Interviewer: The target is an anti-sigma factor antagonist from Eubacteriales: MVYEVANGVLIYYLPEELDHYAADMLKRKTAHVFDEEEIRYLIFDFSKTQFMDSSGIGLITGRFRMVHDKGGCVYAVHVNETIDRILLMSGIYRILKKMDSLDAIKKEMVKGGYYE

The starting nanobody, numbered sequentially, is: QVQLVESGGGVVQPGRSLRLSCAASGSTSGIFAMGWYRQAPGKQRELVASIMVVTGRTNYADSVKGRFTISRDNSKNTMYLQMNSLKPEDTAVYYCYAEQFIPVSDYELEEVDYWGQGTQVTVSS

Designer: All structures and outcomes here are computed predictions, untested by experiment.

Interviewer: In the binder's CDR3, S105 hydrogen-bonds through backbone to target R94. Give me a call on S105G: keep, cut, or indifferent?

Designer: Indifferent; predicted binding is flat. Glycine retains that bond, which apparently needs no serine side chain. The starting design remains the reference for comparison.

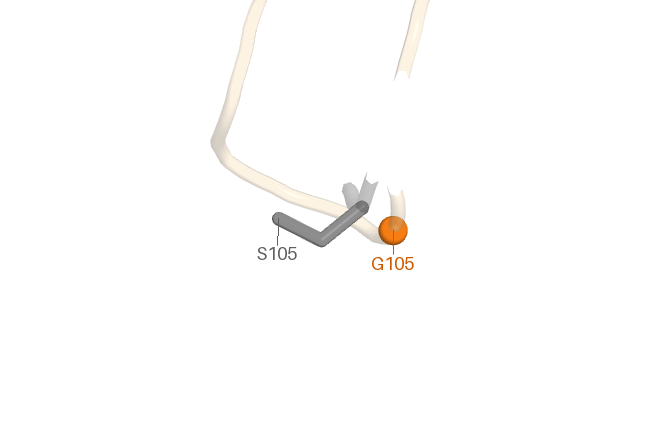
S105G, with no target residue near enough to draw; close-ups show old side chains gray, new ones orange and target residues blue. Throughout, dashed lines are the polar contacts of just the one model drawn; a bond that most other predictions lack is treated as absent in the text.

Interviewer: Next door, D106 forms a salt bridge with target R94. Does D106E improve recognition?

Designer: No; predicted recognition is unaffected, so D106 stays. The longer glutamate only grazes target R94 and I95, while binder V54 gains a backbone hydrogen bond to target R85. That bridge may be dispensable.

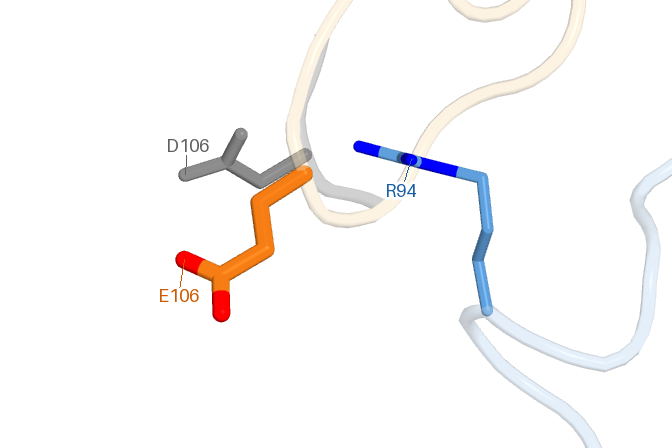
D106E beside target R94.

Interviewer: F32 in CDR1 rests against target D53, S54, I57, I86 and S90; V53 in CDR2 brushes target M89. Does F32Y with V53I weaken or strengthen binding?

Designer: It greatly weakens predicted binding, and we drop it. No reliable pose emerges. A hydroxyl may suit that partly hydrophobic patch poorly, but this candidate cannot separate the substitutions.

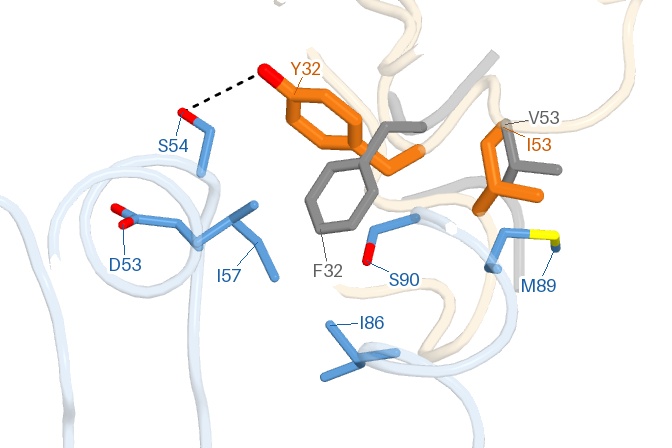
F32Y and V53I near target D53, S54, I57, I86, M89 and S90.

Interviewer: In CDR3, P103 leans on target R94, and L109 on target T61, G91 and I92. Is P103D with L109H deleterious?

Designer: Yes, severely in the prediction, so neither stays. The binder has no convincing placement. Losing proline's rigidity or leucine's hydrophobic packing could be responsible.

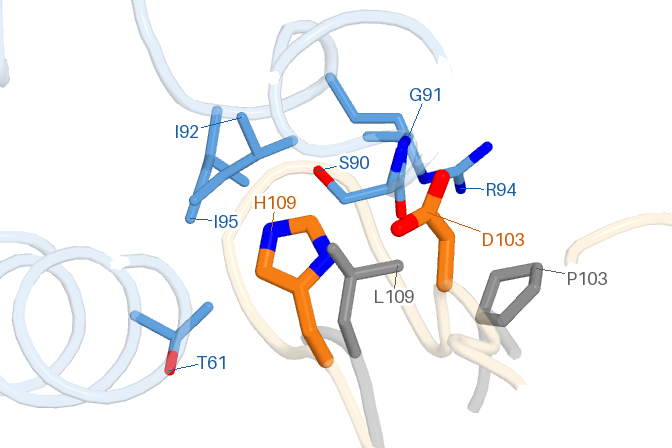
P103D and L109H laid onto the earlier pose, near target T61, G91, I92 and R94.

Interviewer: Tell me whether L109I alone, at that same contact, affects binding.

Designer: It seems to: predicted binding improves, making this the reference. Isoleucine packs against target G91 and I92, though no longer T61. Its branched shape may fit better, but the contacts don't explain the gain.

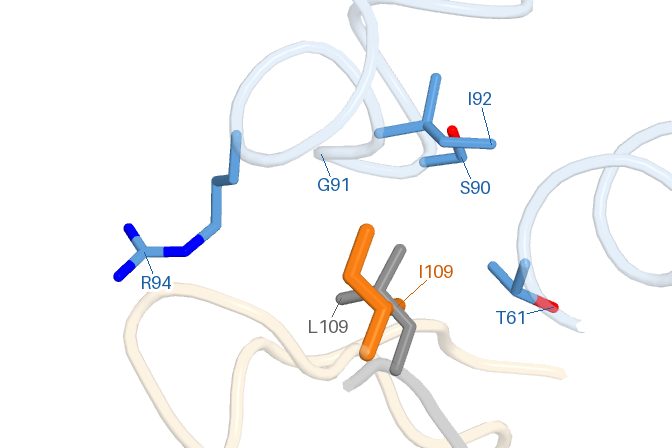
L109I among target T61, S90, G91, I92 and R94.

Interviewer: F32 occupies its patch, and E108 in CDR3 now only skims target R65 and I95. Your call on F32L with E108H?

Designer: Cut; predicted binding worsens. Histidine hydrogen-bonds to target R65, but leucine trades the ring's contacts for target M89 alone. Binder V54 replaces T55 against target I86, and binder I109 leaves target G91. Reduced packing is plausibly the cost, though neither substitution is isolated.

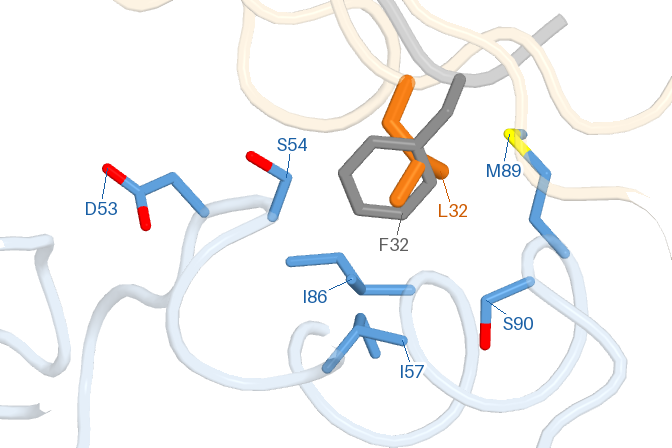
F32L near target D53, S54, I57, I86, M89 and S90.

Interviewer: Back to S105 and its backbone bond to target R94. Does S105A improve recognition?

Designer: No, predicted recognition worsens, and serine stays. Alanine makes no lasting target contact. Perhaps it discourages a loop shape that serine and glycine both allow.

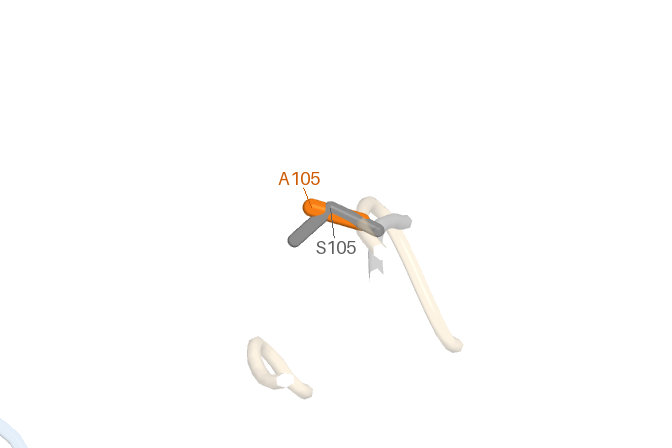
S105A, with no target residue near enough to draw.

Interviewer: R57 in CDR2 forms a salt bridge with target E17 and lies against target F51. Y107 in CDR3 contacts target F64 and H68. Does R57D with Y107F weaken or strengthen binding?

Designer: Predicted binding weakens sharply, so both go. The pose becomes uncertain. Aspartate would put negative charge beside target E17, a likely problem, though the missing tyrosine hydroxyl could contribute.

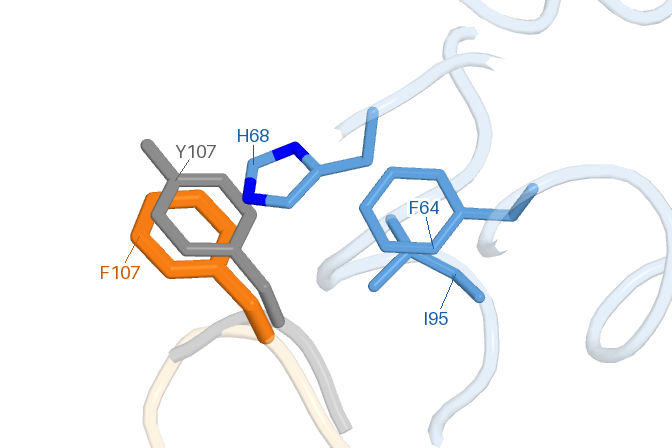
Y107F near target F64, H68 and I95.

Interviewer: G30 in CDR1 grazes target M89, and E108 still skims target R65 and I95. Is G30S with E108D deleterious?

Designer: No, it is predicted to be advantageous, and both enter the reference. Serine still only grazes M89, while aspartate forms a salt bridge with R65. Binder F32 adds packing on M89, and binder I109 a backbone hydrogen bond to R65. The shorter acid may position its charge better, although credit belongs to the pair.

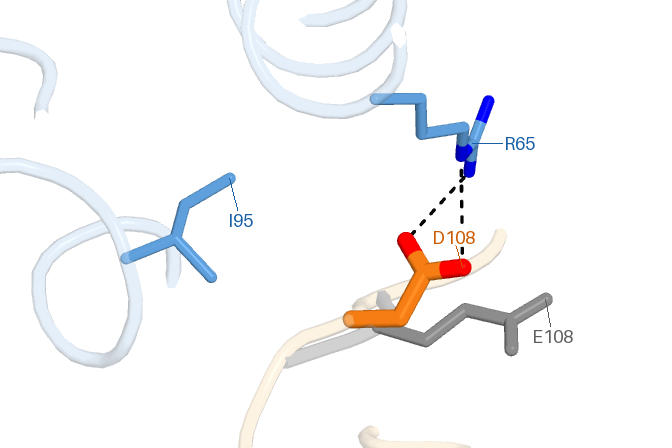
E108D beside target R65 and I95.

Interviewer: In CDR2, binder M52 contacts target F51, D53 and I86. V54 packs against target R85 and M89, with a backbone bond to R85. Tell me whether M52H with V54I affects binding.

Designer: It seems to: modelled binding weakens, so the reference stands. Histidine keeps F51 and I86 and hydrogen-bonds to the backbone of target M52. Isoleucine adds I86 but loses the R85 bond. Binder T55 shifts from I86 to F51, and binder F32 leaves M89. The new shapes may disturb a snug fit.

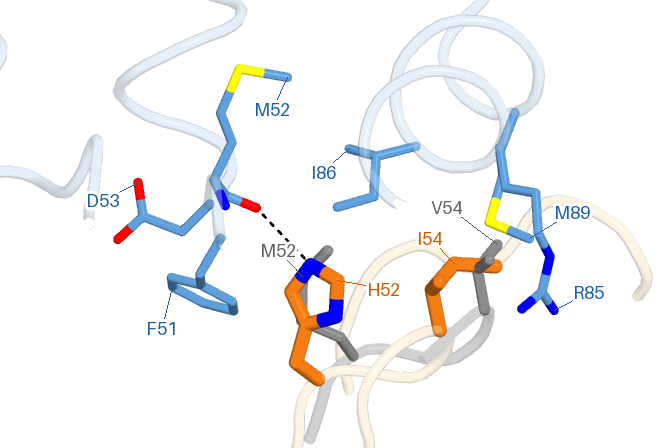
M52H and V54I near target F51, M52, D53, R85, I86 and M89.

Interviewer: F32 now touches target D53, S54, I86, M89 and S90. Keep, cut, or indifferent on F32H?

Designer: Cut; computed binding worsens. Histidine merely brushes S54 and M89. Binder F101 picks up M89, but binder M52 and T55 lose I86, and V54 loses its bond to target R85. A smaller, polar ring seems unable to support the surrounding packing.

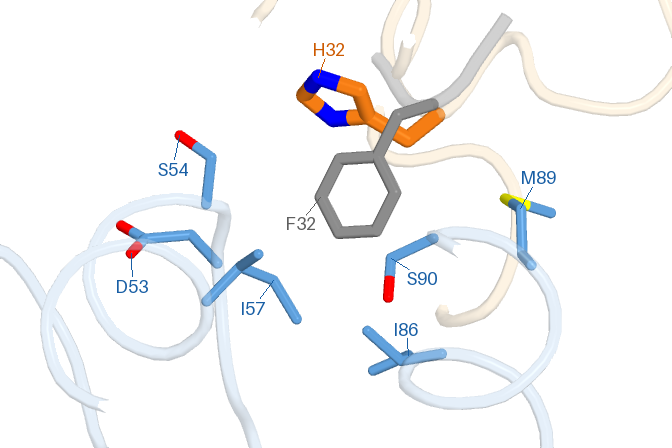
F32H near target D53, S54, I57, I86, M89 and S90.

Interviewer: With F32 on that patch and V54 against target R85 and M89, does F32E with V54I improve recognition?

Designer: No, predicted recognition is far worse, and we discard it. There is no trustworthy pose. An acid near target D53 and hydrophobic I86 is probably costly, though V54I may share the blame.

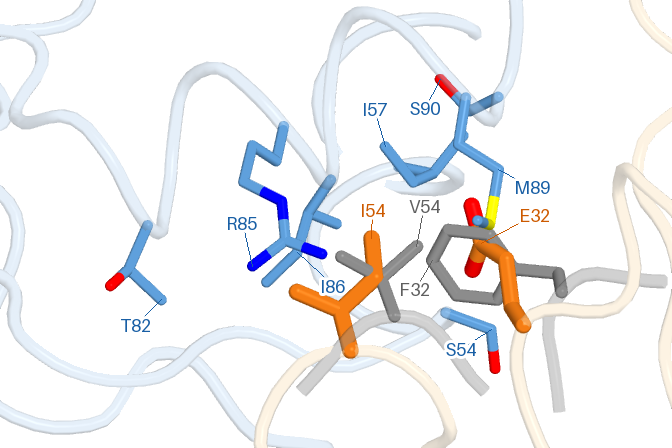
F32E and V54I near target S54, I57, R85, I86, M89 and S90.

Interviewer: I109 now contacts target T61, S90, G91, I92 and R94, with a backbone bond to R65. Does I109V weaken or strengthen binding?

Designer: It weakens predicted binding, so isoleucine stays. Valine keeps the backbone bond but loses the packing. One carbon shorter, it probably cannot reach the surface that leucine and isoleucine do.

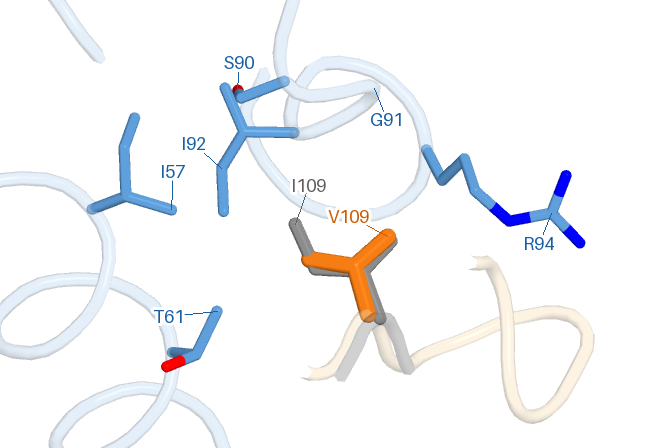
I109V near target I57, T61, S90, G91, I92 and R94.

Interviewer: R57 engages target E17 and F51, while E99 in CDR3 hydrogen-bonds to target S54. Is R57I with E99T deleterious?

Designer: Yes, it is predicted to be highly deleterious, and neither is kept. No dependable pose appears. Isoleucine cannot form the salt bridge and threonine may fall short of S54; either could matter.

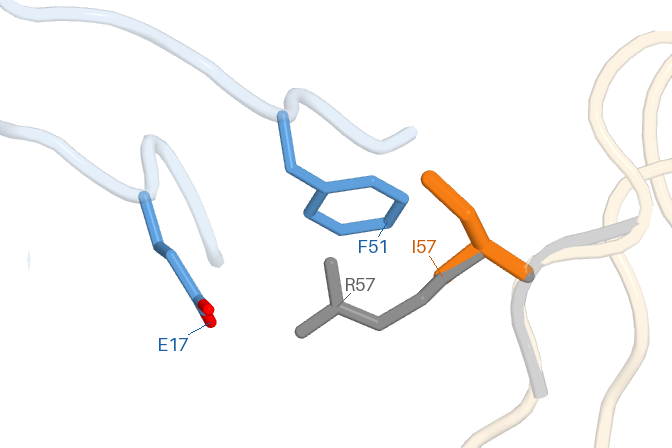
R57I laid onto the earlier pose, beside target E17 and F51.

Interviewer: Tell me whether F32Y alone, on the patch around target S54 and I86, affects binding.

Designer: It seems to: predicted binding drops steeply, so phenylalanine stays. Tyrosine hydrogen-bonds to the backbone of target M52, D53 and S54, yet loses packing on I86, M89 and S90. Binder M52 and T55 also lose I86, and I109 its bond to target R65. Satisfying the hydroxyl apparently pulls the ring away from its hydrophobic partners.

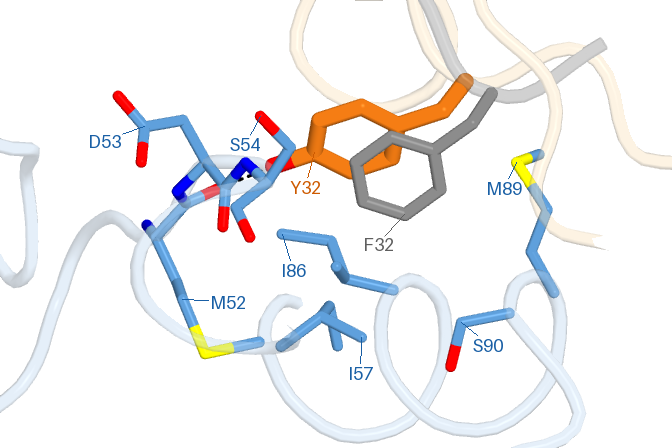
F32Y near target M52, D53, S54, I57, I86, M89 and S90.

Interviewer: And your call on R57F alone, replacing the arginine at target E17 and F51?

Designer: Cut; predicted binding is much worse, with no credible pose. A ring could in principle stack on F51, but offers E17 no charge. That suggests the salt bridge matters, consistent with the aspartate and isoleucine candidates.

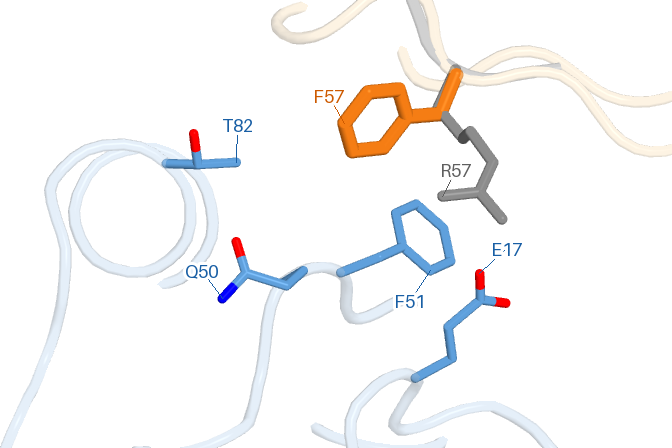
R57F laid onto the earlier pose, near target E17, Q50, F51 and T82.

Interviewer: S105 still has its backbone bond to target R94. Does S105G improve recognition in the current reference?

Designer: Yes, predicted recognition improves, and this becomes the reference. The bond persists, binder D106 and D108 add backbone bonds to R94, and binder Y107 hydrogen-bonds to target H68. Glycine was neutral earlier, so its flexibility may pay off only with the intervening substitutions, perhaps nearby D108 and I109.

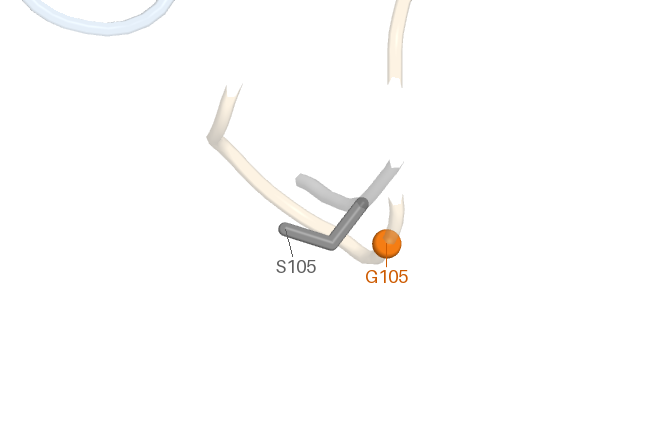
S105G, with no target residue near enough to draw.

Interviewer: Y107 packs against target F64 and H68, hydrogen-bonding to the latter. E111 in CDR3 brushes target S54. Does Y107Q with E111Q weaken or strengthen binding?

Designer: It strengthens predicted binding, and both are kept. Q107 only skims target F64, H68, R94 and I95, and Q111 still brushes S54. These contacts don't explain the gain, and neither substitution is isolated.

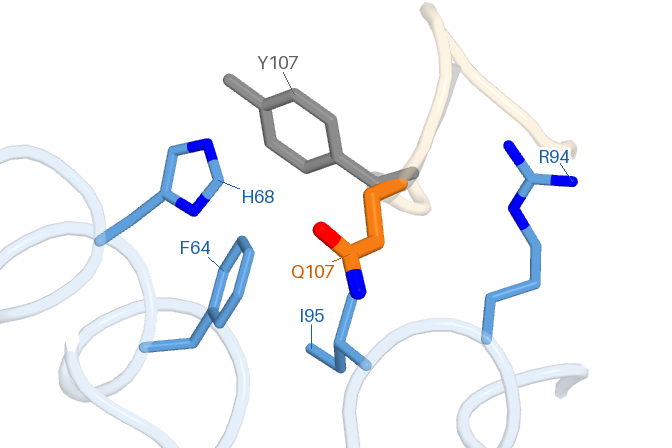
Y107Q near target F64, H68, R94 and I95.

Interviewer: Which design comes out best?

Designer: That last candidate, predicted to bind far better than the start, with a confidently modelled interface. It carries G30S, S105G, Y107Q, E108D, L109I and E111Q: QVQLVESGGGVVQPGRSLRLSCAASGSTSSIFAMGWYRQAPGKQRELVASIMVVTGRTNYADSVKGRFTISRDNSKNTMYLQMNSLKPEDTAVYYCYAEQFIPVGDQDIEQVDYWGQGTQVTVSS

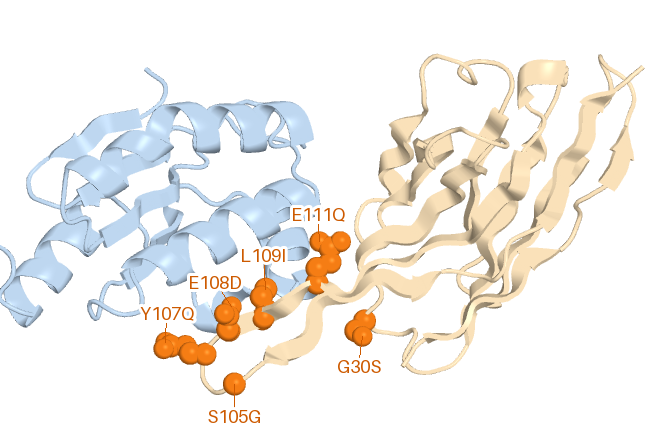
The final complex, target pale blue and binder pale orange, with side chains that differ from the start as orange spheres.

Interviewer: What does this target want from a binder?

Designer: The predictions favor hydrophobic packing supported by well-placed charges. On the binder, they favor phenylalanine at 32 against target I86, M89 and S90, with M52, V54 and T55 packing nearby, and arginine at 57 facing target E17. In CDR3, they favor isoleucine at 109 against target G91 and I92, aspartate at 108 facing target R65, and, in that setting, glycine at 105 for backbone bonding to target R94. Binder E99, F101 and P103 also make contacts, but are never varied alone, while the ring at 107 appears dispensable.

They disfavor polar or smaller residues at 32, losing the positive charge at 57, alanine at 105 and valine at 109. Extra hydrogen bonds do not appear to repay lost hydrophobic packing around position 32.